Scientist: A leucine in a loop, a greasy side chain between a glutamine and a glycine, stands out at this site on our target, a DUF3224 domain-containing protein from Actinomycetota.

The target sequence is: MRSTAAPDVLPSPFALTMPTEGVIMTDTADRIHATGHIEVRSYEPAPYDEPSDGPTLVEIRVSETFSGDIQAEGSVRFLQSVRSDGSASFVGLERVTGSIGDRSGSFTLQDQGTLDGSTVSGIWFVIPRSGTGQLVGLRGEGGFTAQLGQNAEITLDYWFEE

The starting binder, a nanobody, is: DVQLVESGGGLVQAGGSLRLSCAASGFTFRLYWMYWGRQAPGKGREWVSDINENGKLTYYASSVKGRFTISRDNAKNTLYLQMNNLKPEDTALYYCVKAPGPFSNPSNDVWGQGTQVTVSS

Predicted structure:
């Protein structure tokens, strides 16, 4: 069963793969464009500040599976601010273990995003010097988007530094 | 264990109203998005409506928008579906559904036993 969000095709989430303000770009070095999906396996919210006025703050522990060009398991902790109208903003740190293309290892993503209406969207980057195994030197920037109740569509434009 | 128990279904004439309830246990209800789904005879399962943790964000399938209202009472661990102006097409087994999270695979959803709604013309 999937969410029955709006019946028309939503704008392509890949429009969100372009660098955003504040994202550091390398020079014209070759970048490899990865795409894929995320399936959430577990979701454990823990509110830590629930005021009578103002947004609720929640730590959320998530485990998830990457498929497509990235085939991996992810473990992420989000810190989420939930407004009274149900919209939210969040940040997260995620360890990803598995492969990108034919290289295997692990790396860490720094995530930020929003929930507005039925759409979640965000951006992420590979934390410099977080790669291990065949992913030593990995850098990357990308994002994710999903309608609630559906797997997220993701991107990562990646390269390796020396 | 997660348990979801629906009630409030029945036989109603077209144009009538019913209110479905779902008693939830085995998890911290107020922390999760909740959903209603349905399955008409001989058809696949269909999402009907979603509601977020505090009840402020709701979404409806186009076939029921304007006629159905989802709500929740977190103090009572209860999810509701108010169904107005019912049509024969609304005849289905109605399910309360908990997903692991807002972006989870539907195959991991927990479904209740369902409550039958039958709308006669």
């Amino acid at each position: 069963m999937r969410s029955t969000a709006a019946p028309d095709v939503l704008p392509s989430p890949f429009a969100l793969t372009m660098p955003t303000e504040g994202v550091i770009m390398t020079d014209t070095a070759d970048r490899i464009h990865a795409t894929g999906h995320i399936e959430v396996r577990s979701y454990e919210p823990a509110p830590y500040d629930e005021p009578s006025d103002g947004p609720t703050l929640v730590e959320i522990r998530v485990s998830e599976t990457f498929s497509g060009d990235i085939q991996a398991e992810g473990s992420v902790r989000f810190l989420q601010s939930v407004r009274s109208d149900g919209s939210a903003s969040f940040v997260g740190l995620e360890r990803v273990t598995g492969s990108i293309g034919d290289r295997s290892g692990s790396f860490t993503l720094q995530d930020q995003g929003t929930l507005d209406g039925s759409t979640v969207s965000g951006i992420w980057f590979v934390i410099p010097r977080s790669g291990t195994g065949q992913l030593v030197g990995l850098r990357g920037e990308g994002g994710f988007t999903a309608q609630l109740g559906q797997n997220a569509e993701i991107t990562l434009d990646y390269w390796f530094e020396e | 264990d997660v348990q979801l128990v629906e009630s409030g279904g029945g036989l109603v004439q077209a144009g009538g109203s019913l209110r479905l309830s779902c008693a939830a246990s085995g998890f911290t209800f107020r922390l999760y998005w909740m959903y209603w789904g349905r399955q008409a005879p001989g058809k696949g399962r269909e999402w009907v409506s979603d509601i977020n943790e505090n009840g402020k964000l709701t979404y409806y399938a186009s076939s029921v928008k304007g006629r159905f209202t989802i709500s929740r009472d977190n103090a009572k661990n209860t999810l509701y579906l108010q169904m107005n102006n019912l049509k024969p097409e609304d005849t289905a087994l109605y399910y309360c559904v908990k997903a692991p999270g807002p972006f989870s695979n539907p195959s991991n959803d927990v479904w209740g036993q369902g409550t039958q709604v039958t709308v006669s013309s």

Numbering runs sequentially along each chain, without an antibody scheme. How should I read the results?

Colleague: The structures are all computed, so every effect on binding is a prediction rather than a measurement. Each variant is compared with the working design, the best so far. Mutations are always in the binder.

Scientist: What does Tyr32His do in CDR1, the first binding loop?

Colleague: It is predicted to bind worse. Histidine offers a smaller, more polar ring, but neither version can be placed reliably on the target, so contacts cannot explain the drop.

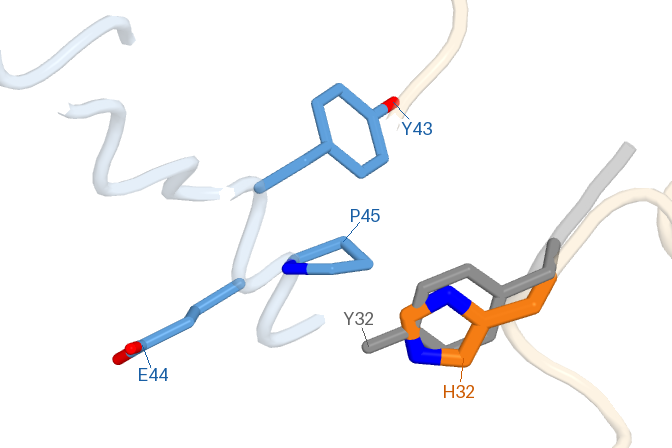
Tyr32His is shown with target Tyr43, Glu44 and Pro45, with the old side chain gray, the new one orange and target residues blue. The close-ups each come from a single predicted structure, whose polar contacts are dashed; only those that persist from model to model count as bonds in the text.

Scientist: What about Tyr32Phe together with Lys56His and Leu57Ile in CDR2 and Gly101Asn in CDR3?

Colleague: That variant is a poorer predicted binder. It removes a hydroxyl and a positive charge, shifts a side-chain branch and replaces a flexible glycine. The docking remains uncertain, and no single mutation can be blamed.

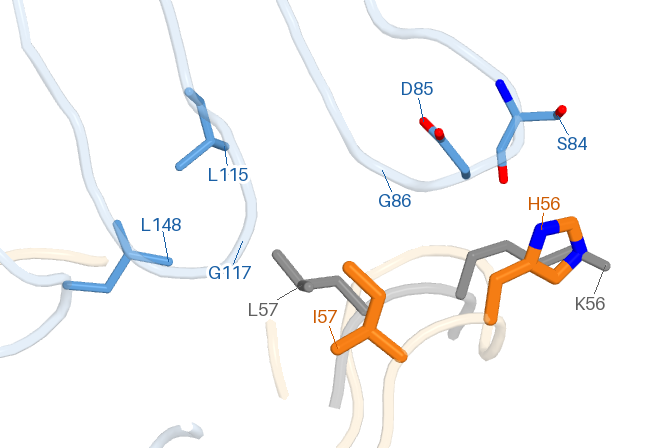
Leu57Ile and Lys56His are shown with target Ser84, Asp85, Gly86, Leu115, Gly117 and Leu148.

Scientist: And Tyr35Leu in CDR1?

Colleague: Predicted binding is about the same. Trading the aromatic ring for a smaller hydrophobic group leaves the binder's placement unresolved, and Tyr35 stays.

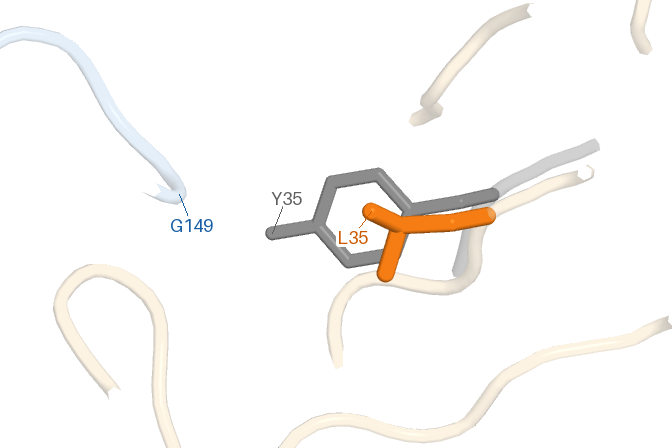
Tyr35Leu is shown with target Gly149.

Scientist: How does Ser104Phe in CDR3 fare?

Colleague: It is about as likely to bind, by the model. A large ring replaces a small polar side chain, with no dependable binding arrangement before or after.

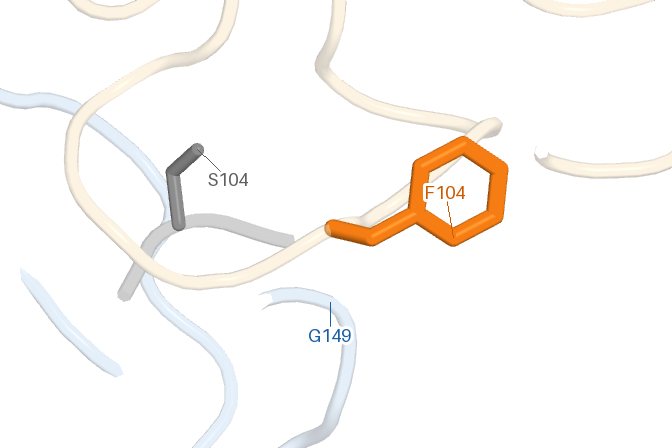
Ser104Phe is shown with target Gly149, with the old binder overlaid on the new pose.

Scientist: What happens with Arg30His in CDR1?

Colleague: It is predicted to bind worse. A long, positive side chain becomes shorter and mostly neutral. Reach or charge may matter here, though there are no trustworthy contacts to compare.

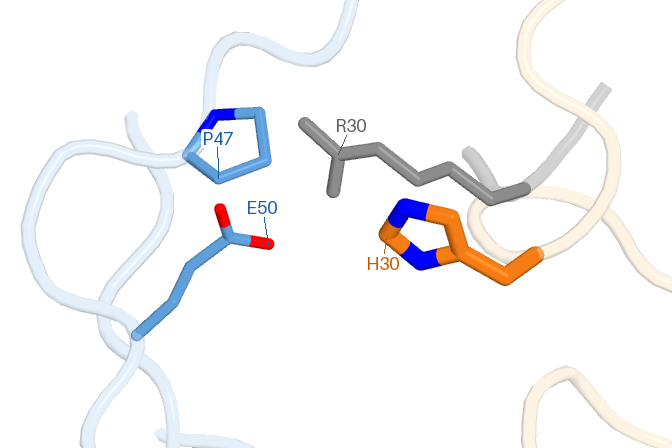
Arg30His is shown with target Pro47 and Glu50.

Scientist: Suppose Arg30Tyr, Tyr32Arg, Lys56Asn and Ser104Met come together?

Colleague: The result is a poorer predicted binder. Arginine and tyrosine swap places in CDR1, CDR2 loses a charge and CDR3 gains a hydrophobic group. Their effects cannot be separated, and the complex is still ill defined. The starting sequence remains the working design.

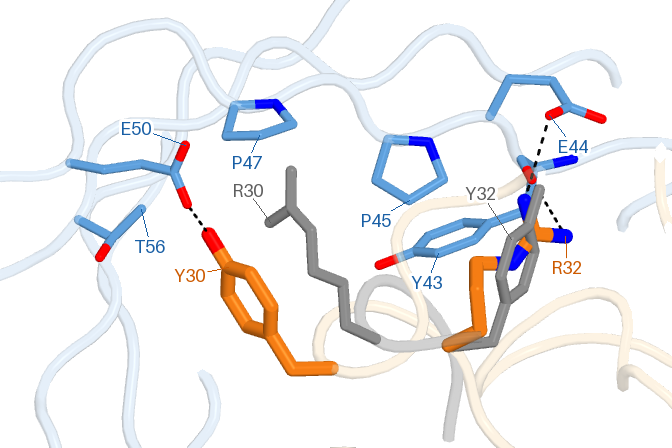
Tyr32Arg and Arg30Tyr are shown with target Tyr43, Glu44, Pro45, Pro47, Glu50 and Thr56.

Scientist: What does Pro100Leu do in CDR3?

Colleague: It is predicted to bind far better, and it becomes the working design. The binder now takes a definite position, with Leu100 resting against target Val40, Ser42 and Tyr43 along a strand.

Leucine reaches farther than proline and can cover nonpolar surface there. It also lifts proline's restraint on the backbone, which may let CDR3 adopt a shape that fits. Either effect could explain the gain, and this mutation does not distinguish them.

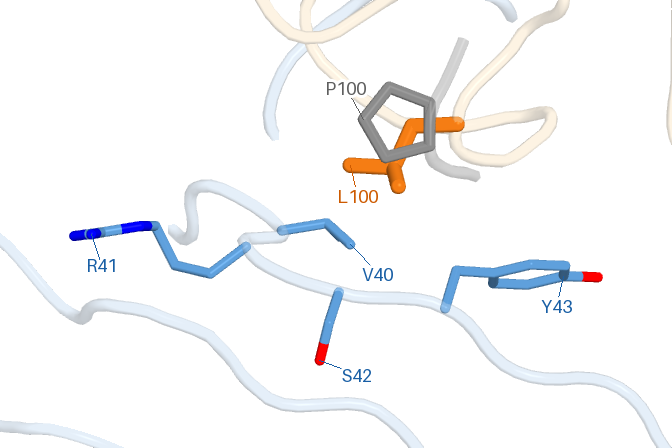
Pro100Leu is shown with target Val40, Arg41, Ser42 and Tyr43.

Scientist: On that background, what about Tyr32Pro, Tyr35Arg, Leu57Asp and Asn105Asp?

Colleague: That combination is far less likely to bind, by the model. Beforehand, binder Tyr32 lies against target Pro45, Tyr35 against target Arg2 and Leu57 against target Gly86, while Asn105 in CDR3 grazes target Gly149 and Asn151. Afterward, the binder has no reliable placement. Proline might distort CDR1, the new arginine might repel target Arg2, and the aspartates could be costly to bury, but none is tested alone.

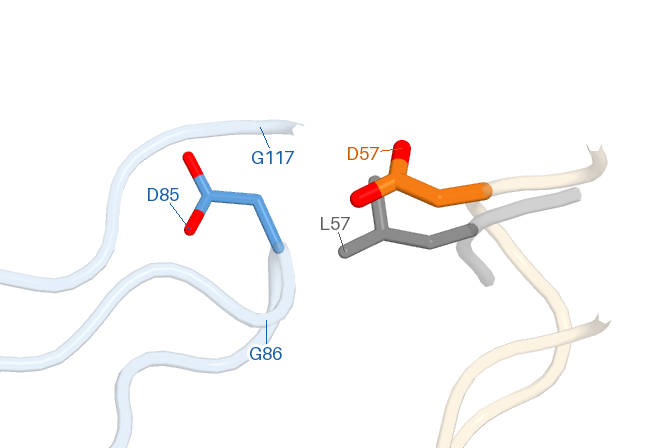
Leu57Asp is shown with target Asp85, Gly86 and Gly117.

Scientist: And Asn108Val, farther along CDR3?

Colleague: It is a poorer predicted binder. Asparagine brushes target Glu39 and Val40, whereas valine brushes target Val40 and Arg41. Elsewhere, binder Pro102 gains contact with target Leu148, and binder Phe103 exchanges target Leu115 for Val40. Binder Tyr59 loses its hydrogen bond to the target's Ser118 backbone, and Leu100 leaves target Ser42. A polar amide probably suits this charged edge better, though the wider shifts may also count.

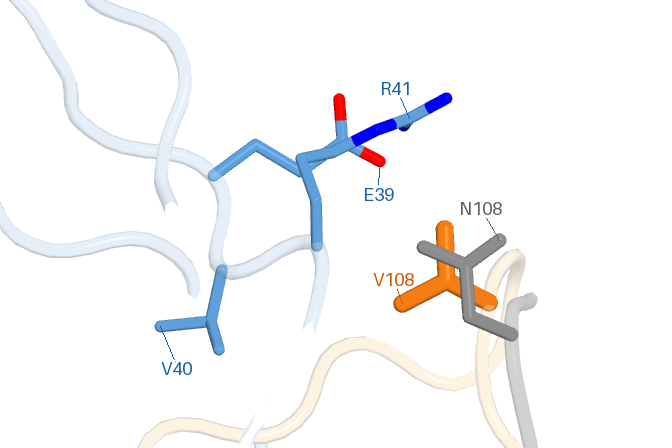
Asn108Val is shown with target Glu39, Val40 and Arg41.

Scientist: How does Tyr35Gln compare?

Colleague: This variant is predicted to bind worse. Tyrosine lies against target Arg2, while glutamine finds no lasting partner. Aromatic rings pair well with arginine, so that loss is a plausible cause. The earlier tolerance of leucine here comes from a binder without a settled position, where there may be no such contact to lose.

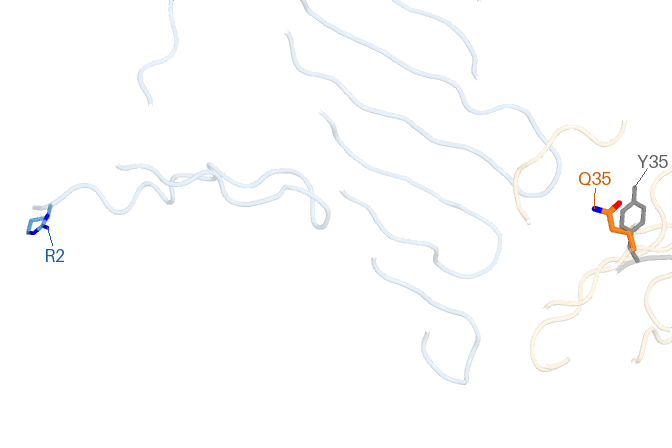
Tyr35Gln is shown with target Arg2.

Scientist: What about Pro106Phe in CDR3?

Colleague: Predicted binding is essentially unchanged, so proline stays. It touches target Met1, whereas phenylalanine makes no consistent contact. Binder Tyr32, Trp33 and Tyr59 gain packing with target Tyr43, Leu115 and Gly117, respectively. However, Tyr59 leaves target Leu148, Leu100 leaves target Ser42, and binder Pro102 loses its backbone hydrogen bond with target Gly149. The gains and losses may cancel.

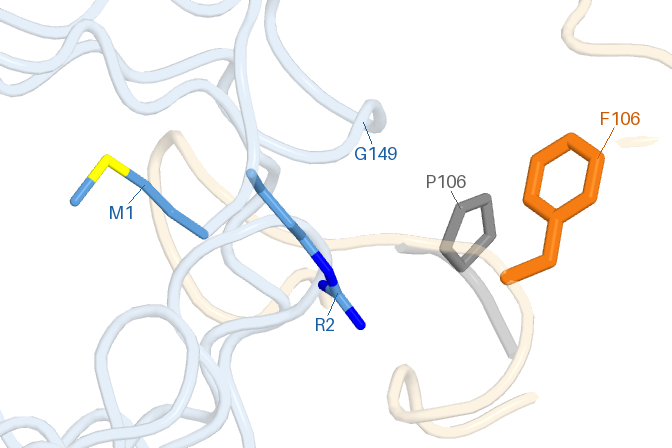
Pro106Phe is shown with target Met1, Arg2 and Gly149.

Scientist: And Pro106Arg at the same position?

Colleague: It is a better predicted binder, and Arg106 joins Leu100 in the working design. Proline's contact with target Met1 gives way to arginine lying against target Gly149. Next door, binder Asn105 now packs against target Asn151 and hydrogen bonds to it. No salt bridge appears for Arg106, so the benefit may come from a long, flexible side chain that reaches the target loop while its charged tip stays in water.

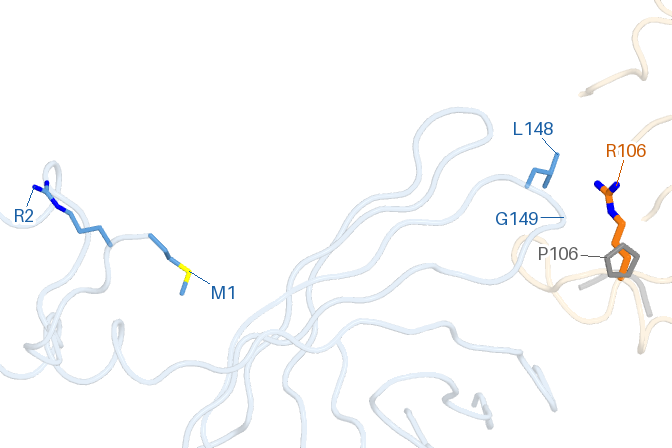
Pro106Arg is shown with target Met1, Arg2, Leu148 and Gly149.

Scientist: What does Tyr59Arg do in CDR2?

Colleague: It is predicted to bind far worse. Tyrosine hydrogen bonds to the backbone of target Gly117 and Ser118 and nestles against both residues and target Leu148. Arginine keeps only the packing with Ser118 and Leu148. Binder Leu57 shifts from target Gly86 to Gly117, and Leu100 loses target Arg41 and Ser42, although binder Pro102 and Phe103 pick up target Val120 and Val40, respectively.

The likely lesson is that tyrosine's rigid ring covers a hydrophobic patch while holding its hydroxyl against the target backbone, a geometry arginine does not reproduce.

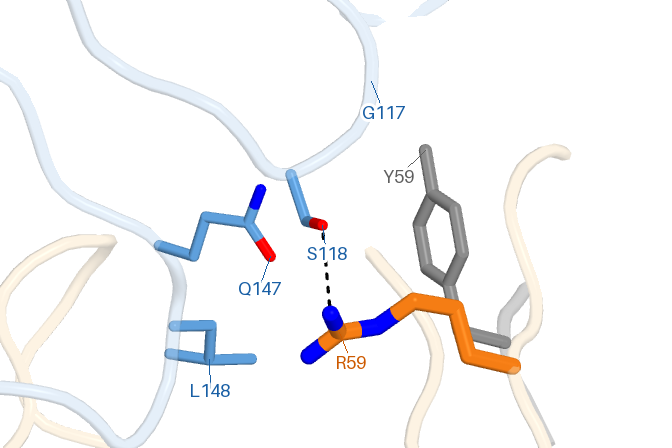
Tyr59Arg is shown with target Gly117, Ser118, Gln147 and Leu148.

Scientist: How does Arg106Val fare?

Colleague: By the model, it is far less likely to bind. Arginine's contact with target Gly149 disappears, and valine holds nothing in its place. Binder Tyr32 gains a hydrogen bond to the target's Tyr43 backbone, but Tyr59 loses its bond to target Ser118 and Leu100 parts from target Ser42. Since phenylalanine also misses Gly149, simply removing proline seems insufficient. Valine's branching near the backbone may strain the loop too, though the contacts do not fully explain so large a drop.

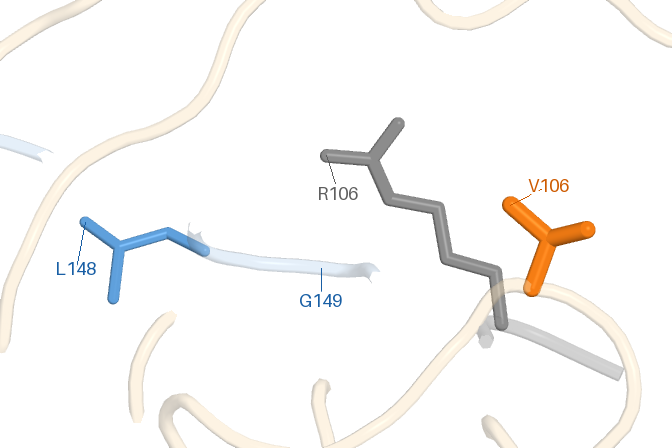
Arg106Val is shown with target Leu148 and Gly149.

Scientist: What happens with Lys56Gln?

Colleague: It is predicted to bind about equally well, and is not kept. Lysine only skims target Ser84 and Asp85, while glutamine settles against Asp85. Despite the nearby acid, the positive charge appears to contribute little.

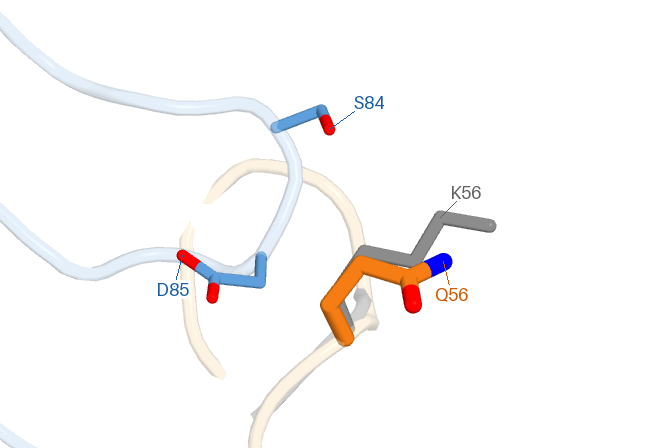
Lys56Gln is shown with target Ser84 and Asp85.

Scientist: What about Glu53Pro, Lys56Ala and Leu57Ala in CDR2, with Gly101Ser in CDR3?

Colleague: Together they give a better predicted binder, and all enter the working design. Glu53 grazes target Tyr43, while Pro53 has no persistent contact. Ala56 sits against target Asp85 more fully than lysine does, and Ala57 just brushes Asp85, giving up leucine's contact with target Gly86. Ser101 packs against target Val40 and Tyr43, where glycine only skims Tyr43.

Binder Asn105 now reaches target Asn151 through a backbone hydrogen bond in place of its earlier one, and Tyr59 loses its bond to target Ser118, so that bond appears dispensable. Serine may fill a gap, and a trimmer CDR2 may fit more easily, but the credit belongs to the group.

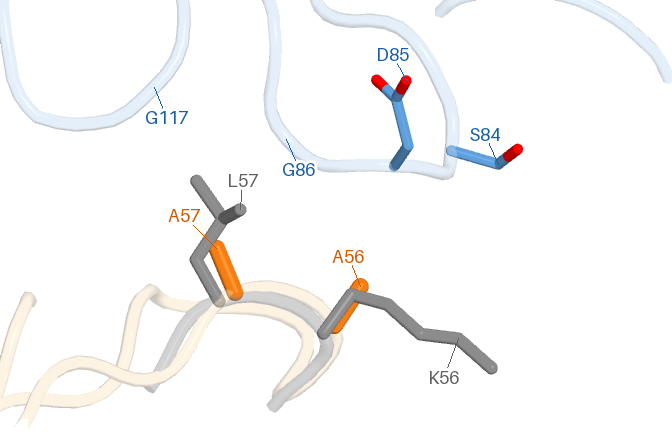
Lys56Ala and Leu57Ala are shown with target Ser84, Asp85, Gly86 and Gly117.

Scientist: And Tyr32Lys?

Colleague: The model finds it about as likely to bind, so Tyr32 stays. The ring's packing against target Pro45 is replaced by a hydrogen bond from lysine to the target's Tyr43 backbone, while Leu100 loses touch with target Ser42. The new polar contact may roughly repay the lost packing.

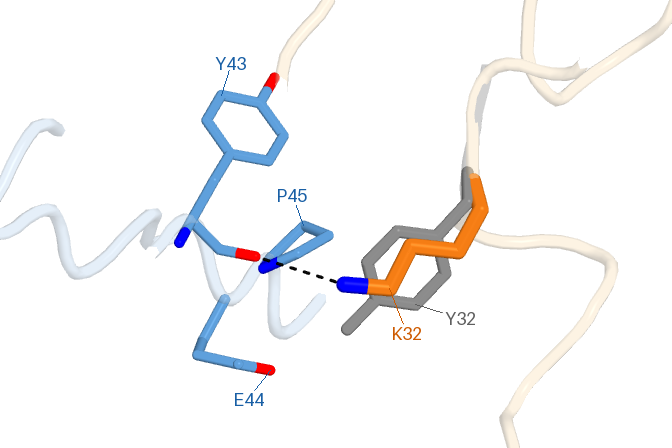
Tyr32Lys is shown with target Tyr43, Glu44 and Pro45.

Scientist: Which design comes out best overall?

Colleague: The one carrying Glu53Pro, Lys56Ala, Leu57Ala, Pro100Leu, Gly101Ser and Pro106Arg. It is predicted to bind far better than the start, with a confidently modeled interface.

Its sequence is: DVQLVESGGGLVQAGGSLRLSCAASGFTFRLYWMYWGRQAPGKGREWVSDINPNGAATYYASSVKGRFTISRDNAKNTLYLQMNNLKPEDTALYYCVKALSPFSNRSNDVWGQGTQVTVSS

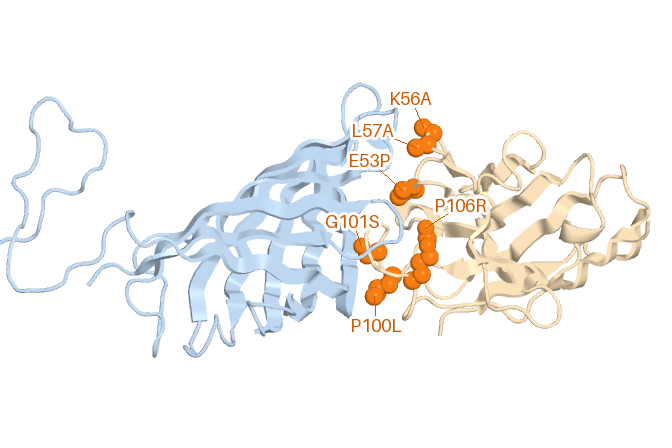
The whole final complex is shown with the target pale blue, the binder pale orange and side chains that differ from the start as orange spheres.

Scientist: So what does this target want from a binder?

Colleague: The predictions favor a CDR3 that spans the target's strand from Val40 to Tyr43 and its loop from Leu148 to Asn151. Hydrophobic Leu100 on the strand has the clearest support, with small Ser101 beside it and long Arg106 reaching target Gly149. Binder Pro102 and Ser104 pair backbone to backbone with target Gly149 and Gln150, and polar Asn108 hydrogen bonds to target Glu39.

The target's loop leucine, Leu148, is covered by binder Trp33, Asp50, Tyr59 and Phe103. Phe103 spreads its ring across a broad patch that includes target Leu115, Val120 and Ala146, although no variant tests it. Tyrosine is favored at binder position 59, where it also bonds to the target's Gly117 backbone.

Around the rim, binder Arg30 forms a salt bridge with target Glu50, Leu31 lies on target Pro45 and Pro47, and Asn54 bonds to the target's Ser84 backbone. Small side chains are accepted at binder positions 56 and 57, at least in combination, and position 32 takes tyrosine or lysine. The predictions argue against proline at 100, arginine at 59, valine at 106 or 108 and glutamine at 35, and, on the starting background, histidine at 30 or 32.